Side-chain requirements of a nanobody designed against a Bacteroidota 3'-5' exonuclease

The target is a 3'-5' exonuclease from Bacteroidota, or possibly one domain of it: MTYPETISKEELAQLPKAVYTGKIIVVRDEETLDEWLPLLQKSPIIGFDTETKPNFKKGEVNGIALLQLATSDIALLIKVKELGLPRKLLNFLQNPNFIKVGAAIHDDIKSLKKIRRFTPEGFIDLQSIVPEHGITSVSVRKMAGIVLRVKVSKSQQLSNWDLPDLSEAQQQYAAIDAWACQQIYIKLLKSKIPQ

The starting binder is a nanobody (VHH): QVQLQESGGGSVQPGGSLTLSCAASGYTKNTIFDGWFRQAPGKENEGVAAIFIRNGITTYADSVKGRFTISRDNAKDTVYLRMNSLKPEDTAIYYCASIELGKKKHSHKRYWGQGTQVTVSS

The site on the target includes strand residues Ile45, Ile99 and Phe123 to Asp125, loop residues such as Pro44 and Asn97, and helical stretches around Ile105, Ser128 to His133 and Tyr185 to Lys190. Numbering is sequential along each chain and follows no antibody scheme. All structures and effects on binding are computed, reflecting a prediction model's judgement of the interface rather than measurement. Each mutant is built on, and compared with, the best nanobody so far, called the reference.

Phe52Tyr+Ile57Lys ranks about level with the starting design, which remains the reference. Both CDR2 positions still rest against target Pro44, although the tyrosine lacks the phenylalanine's contact with target Ile45. A retained aromatic ring and the aliphatic stem of lysine plausibly cover the proline well enough.

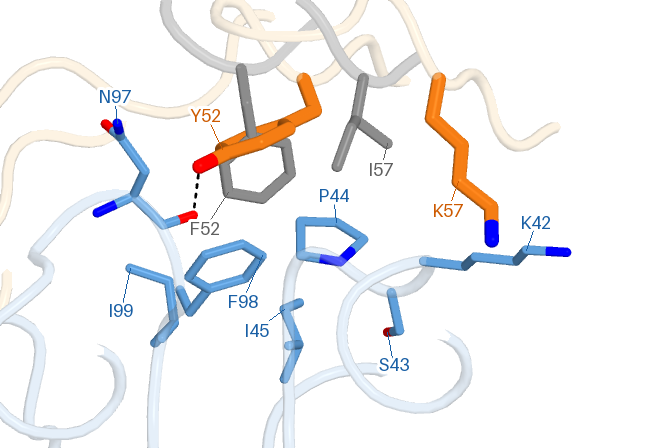
Phe52Tyr+Ile57Lys beside target Pro44, Ile45 and Asn97, with old side chains in gray, new ones in orange and target residues in blue. Dashes in these pictures mark polar contacts in a single prediction; the text counts only contacts that most of the models share.

Lys105Gln+Ser107Leu, in CDR3, underperforms badly in silico. The backbone hydrogen bond from binder position 105 to target Ser128 disappears, while Leu107 presses against that serine, which Ser107 only grazes. Binder His106 also stops packing against target Asp125. The bulkier leucine may displace the loop, though either edit could be responsible.

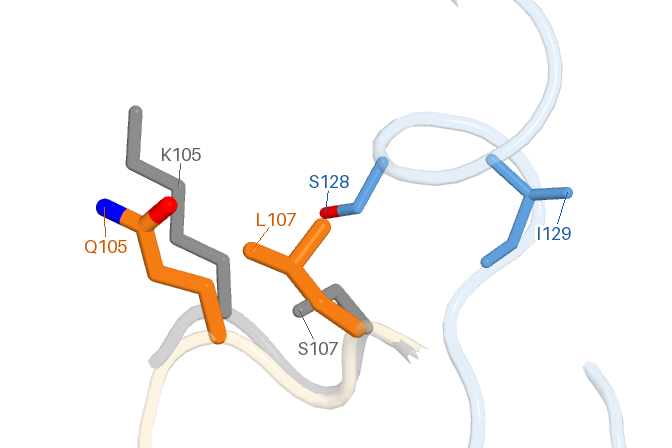
Lys105Gln+Ser107Leu next to target Ser128 and Ile129.

Ser107Pro+Arg110Tyr is expected to reduce affinity sharply. In the reference, Ser107 skims target Ile124, Ser128 and Ile129, and Arg110, also in CDR3, hydrogen-bonds to the backbone of target Leu188 and Leu189. The mutant cannot be placed reliably, so its contacts are unknown. Proline could distort the loop, and tyrosine is a poor mimic of arginine's flexible, charged side chain.

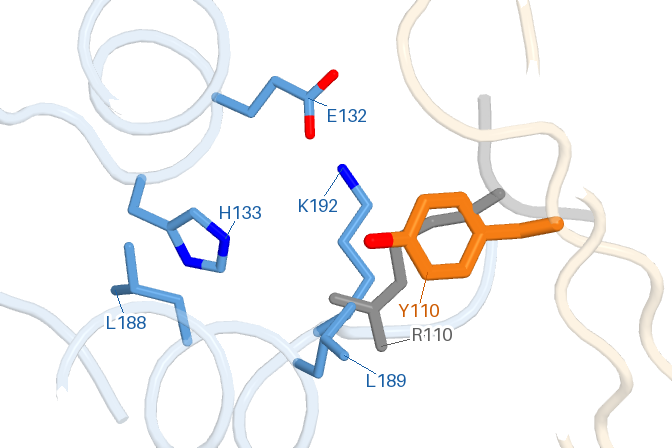
Arg110Tyr among target Glu132, Leu188 and Leu189.

Ile32Asp+Ser107Lys ranks far worse than the reference. Binder Ile32, in CDR1, normally lies against target Ile99, a hydrophobic setting where a carboxylate would be costly to bury. Lysine meanwhile adds length and charge near target Ser128. With no dependable model of the complex, both explanations remain conjecture.

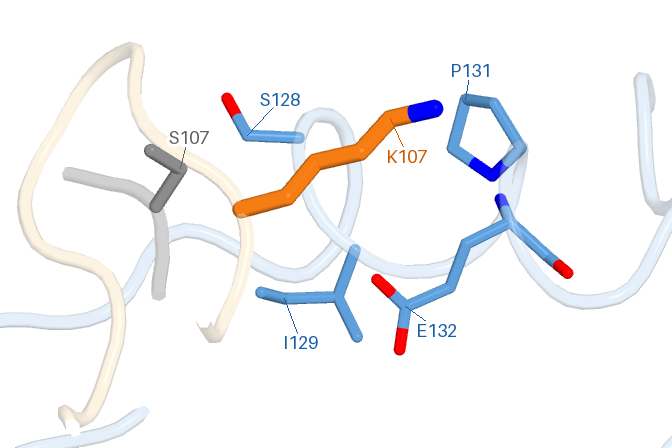
Ser107Lys, overlaid on the reference pose, near target Ser128, Ile129 and Glu132.

Phe33Pro+Arg110Pro is predicted to be very harmful, and its binding mode is uncertain. Both original side chains, from CDR1 and CDR3 respectively, lean on target Leu189. Prolines would offer less reach toward that leucine and could also strain the nanobody's backbone.

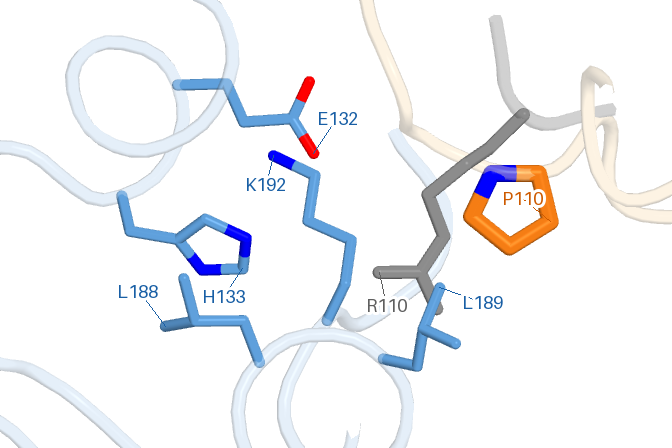
Arg110Pro, superimposed on the reference pose, with target Glu132, Leu188 and Leu189.

Arg54Gln+Arg110Lys is predicted to be harmless, but brings no gain and is not kept. Glutamine preserves the CDR2 contact with target Asn97, whereas lysine gives up the hydrogen bonds to target Leu188 and Leu189 and only brushes them. Neither arginine therefore seems essential in this background, and losing those bonds is unlikely by itself to explain the earlier mutants at position 110.

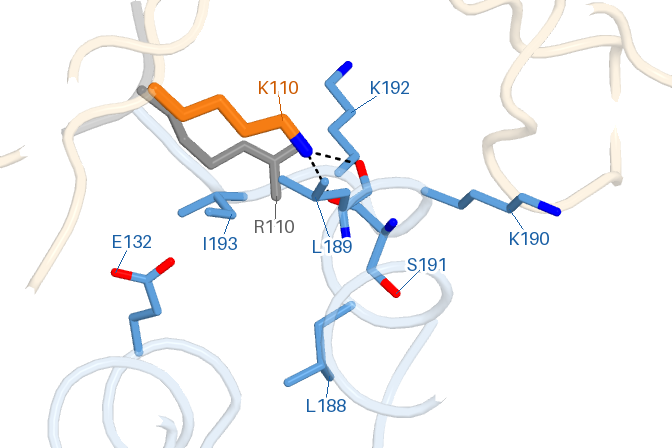
Arg110Lys alongside target Glu132, Leu188 and Leu189.

Asn55Thr+Ser107Gly outperforms the starting design in silico and becomes the reference. In CDR2, Thr55 settles against target Asn97, which the asparagine hardly reaches. Gly107 keeps only the serine's marginal contacts, but its small size and backbone freedom may help the loop sit beside the target helix. That reading fits the poor showing of mutants carrying leucine, proline or lysine there, although no mutant separates the glycine from the threonine.

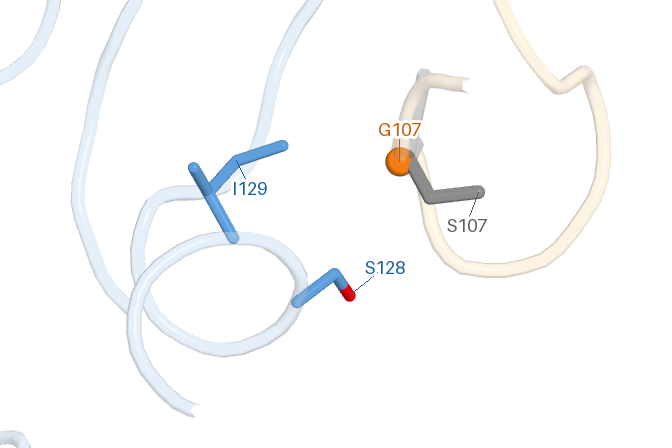
Ser107Gly opposite target Ser128 and Ile129.

Phe33Tyr+Arg54Lys ranks worse than this new reference. Lys54 maintains the contact with target Asn97, but Tyr33 largely loses the phenylalanine's hold on target Leu189, and binder Arg110 loses a hydrogen bond to the backbone of target Ser191. Since position 54 has already accepted glutamine, the likelier cause is a hydroxyl introduced at a hydrophobic contact.

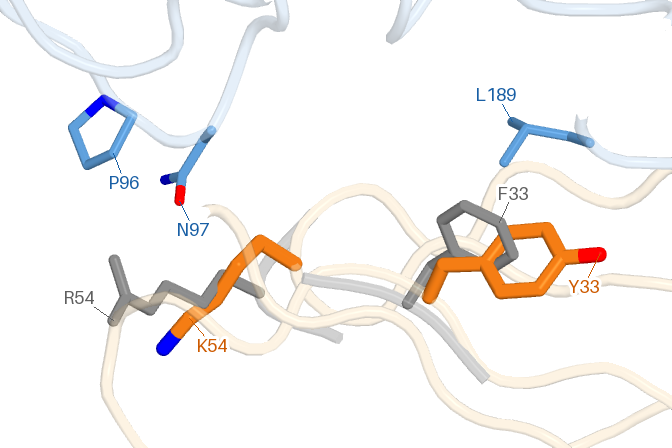
Phe33Tyr+Arg54Lys with target Pro96, Asn97 and Leu189.

For Ile99Met+Leu101Asp, a large loss of affinity is expected. In the reference CDR3, the binder's own Ile99 meets target Leu189, while Leu101 covers target Gly122 and Ile124. The mutant yields no trustworthy arrangement of the two chains. Placing a charge on that nonpolar patch is a plausible cause, but the methionine may contribute.

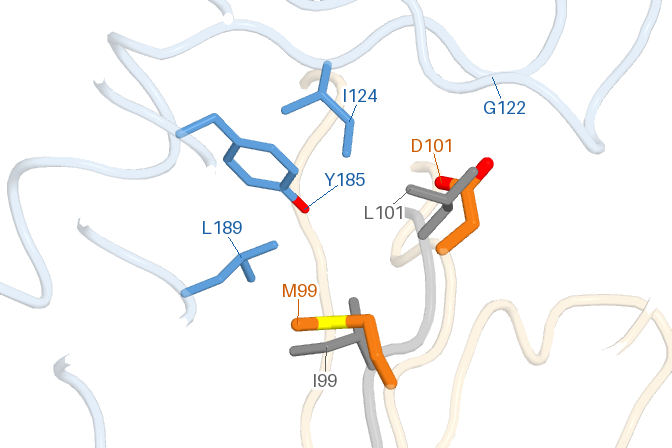
Ile99Met+Leu101Asp near target Gly122, Ile124 and Leu189.

Phe33Leu+Leu101Asn underperforms by a wide margin in silico. Asn101 hydrogen-bonds to the backbone of target Gly122 and Phe123, and binder Lys29 gains a salt bridge to target Glu121. However, position 101 leaves target Ile124, Leu33 scarcely reaches target Leu189, and binder Ile99 no longer packs there either. The new polar interactions apparently cannot repay the lost hydrophobic burial.

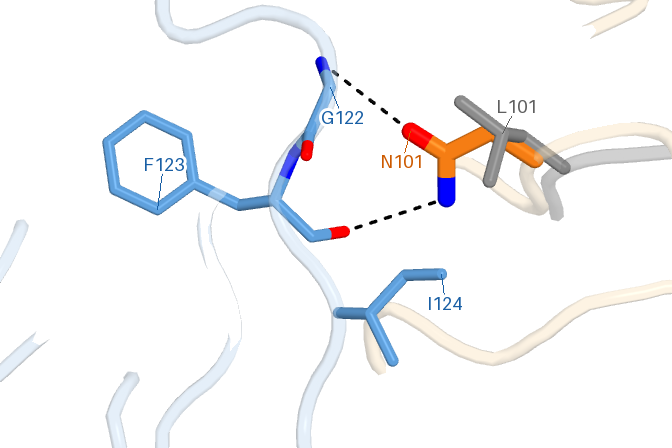
Leu101Asn against target Gly122, Phe123 and Ile124.

Phe52Leu+Leu101Ile is predicted to be harmful. Ile101 retains the leucine's partners and adds target Ile99, while Leu52 keeps target Pro44 but trades Ile45 for Asn97. Binder Phe33 also shifts from target Leu189 to target Ile45 and Ile99. Both edits preserve hydrophobicity, so side-chain shape probably matters too, perhaps through its effect on Phe33.

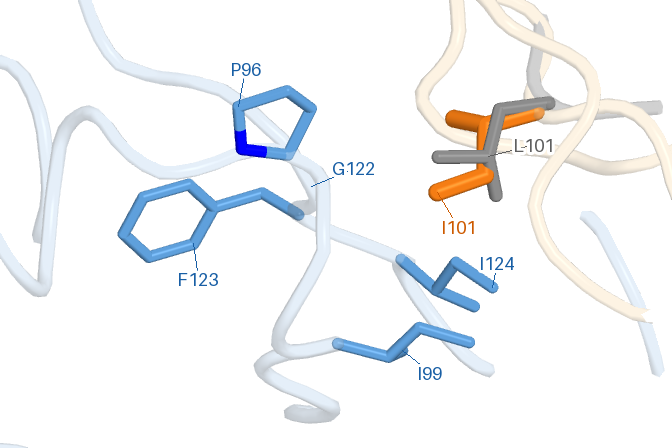
Leu101Ile beside target Ile99, Gly122 and Ile124.

Ile57Met+His108Tyr ranks far below the reference, and its position on the target is unresolved. The original Ile57 touches target Pro44, while His108, in CDR3, nestles against target Ile129 and Tyr185 and hydrogen-bonds to Glu132 and Tyr185. A longer tyrosine is unlikely to reproduce that geometry. The earlier tolerance of lysine at position 57 points toward the histidine edit, without proving it responsible.

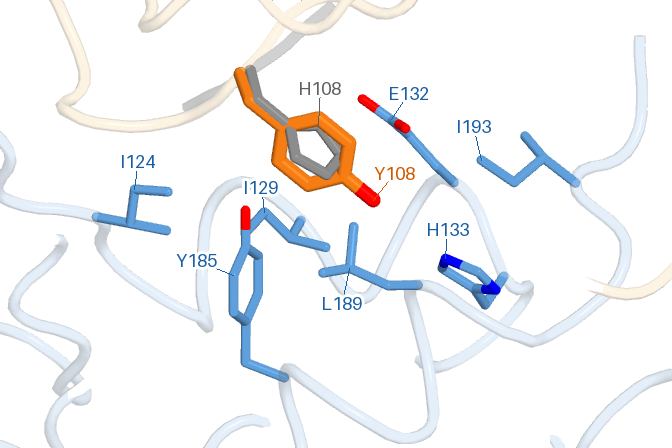
His108Tyr among target Ile129, Glu132 and Tyr185.

Arg54Gly+His106Tyr is expected to enhance affinity, and both edits are carried forward. Like the histidine, Tyr106 in CDR3 contacts target Ile105 and Phe123 to Asp125 and pairs with Asp125 through the backbone, but it also reaches target Ile109. Gly54 relinquishes most of its contact with target Asn97. Fuller occupation of a hydrophobic recess by the larger ring is a reasonable explanation, though added freedom in CDR2 may also help.

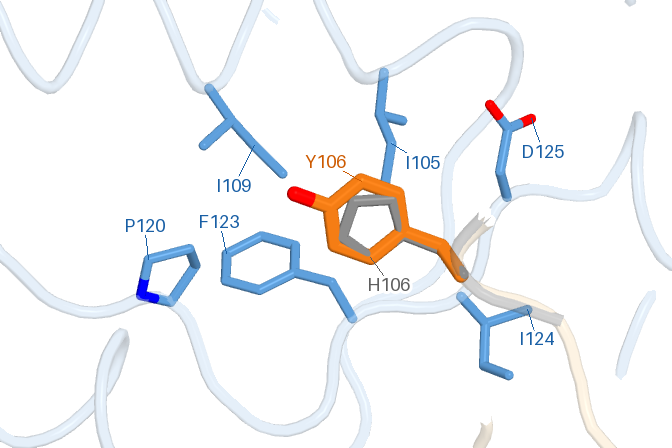
His106Tyr with target Ile105, Ile109, Phe123 and Asp125.

Ile32Phe+Gly102Ile ranks better than the reference and replaces it. Phe32 keeps the contact with target Ile99 and extends to target Tyr185, suggesting that an aromatic ring can bridge strand and helix. Position 102, in CDR3, has no consistent target partner before or after, so contacts do not explain any part it plays. Elsewhere, binder Leu101 gains target Ile99 and binder Ile57 gains target Ser43, while binder Phe37 and Ile99 release target Leu189.

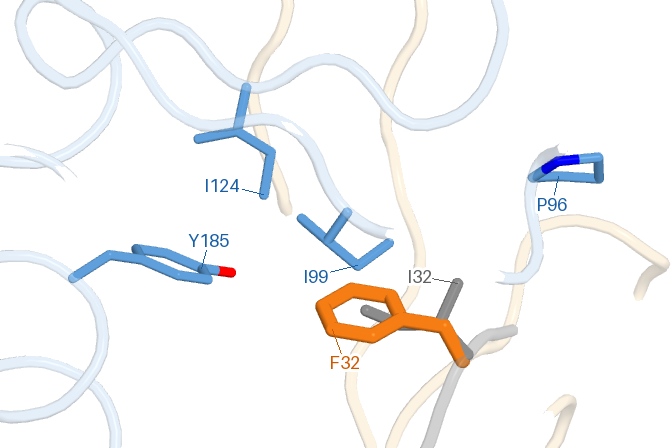
Ile32Phe near target Ile99, Ile124 and Tyr185.

Phe52Asn+Ile57Val is predicted to be strongly harmful and is not retained. Asn52 stays on target Pro44 and hydrogen-bonds to the backbone of target Asn97, but leaves Ile45. Val57 loses the isoleucine's packing on target Ser43 and Pro44, and binder Phe32 parts from target Tyr185. Because the tolerated Tyr52 also lacks the Ile45 contact, the likelier problem is that two smaller side chains, neither aromatic, cover the target loop too thinly.

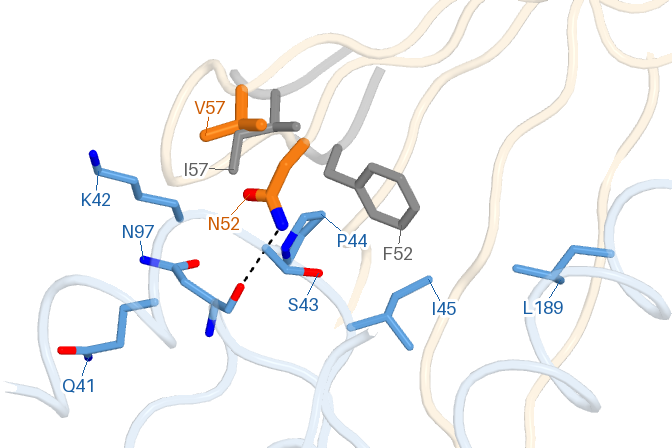
Phe52Asn+Ile57Val alongside target Ser43, Pro44, Ile45 and Asn97.

The best design overall carries Ile32Phe+Arg54Gly+Asn55Thr+Gly102Ile+His106Tyr+Ser107Gly, ranks far better than the start and has a confidently predicted interface. Its sequence is: QVQLQESGGGSVQPGGSLTLSCAASGYTKNTFFDGWFRQAPGKENEGVAAIFIGTGITTYADSVKGRFTISRDNAKDTVYLRMNSLKPEDTAIYYCASIELIKKKYGHKRYWGQGTQVTVSS

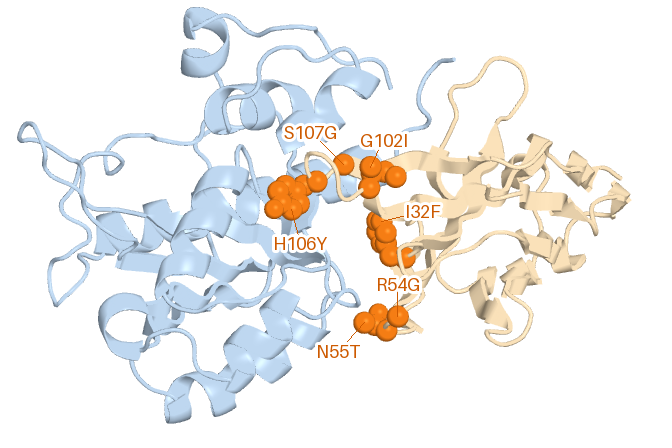
The final complex, with the target in pale blue, the binder in pale orange and side chains that differ from the start as orange spheres.

Since every mutant combines two edits, preferences at single positions are inferences. Taken together, the predictions favor a binder that covers the target's nonpolar patches with large, suitably shaped side chains: Phe32 across target Ile99 and Tyr185, Phe33 on target Leu189, an aromatic residue at 52 over target Pro44, and Leu101 on target Ile124. Further along CDR3, they favor Tyr106 reaching target Ile109 while its backbone pairs with Asp125, followed by glycine at 107 and a histidine at 108 bonded to target Glu132 and Tyr185. Threonine at 55 appears to suit target Asn97, binder position 54 is permissive, and lysine is tolerated at 57 and 110 in the starting background.

The predictions disfavor small polar or acidic side chains at binder positions 32, 52 and 101, bulk or proline at 107, and the tested replacements of Phe33 and His108. Tyrosine and proline at 110 are also suspect. On this surface, a new hydrogen bond is not expected to compensate for lost hydrophobic packing.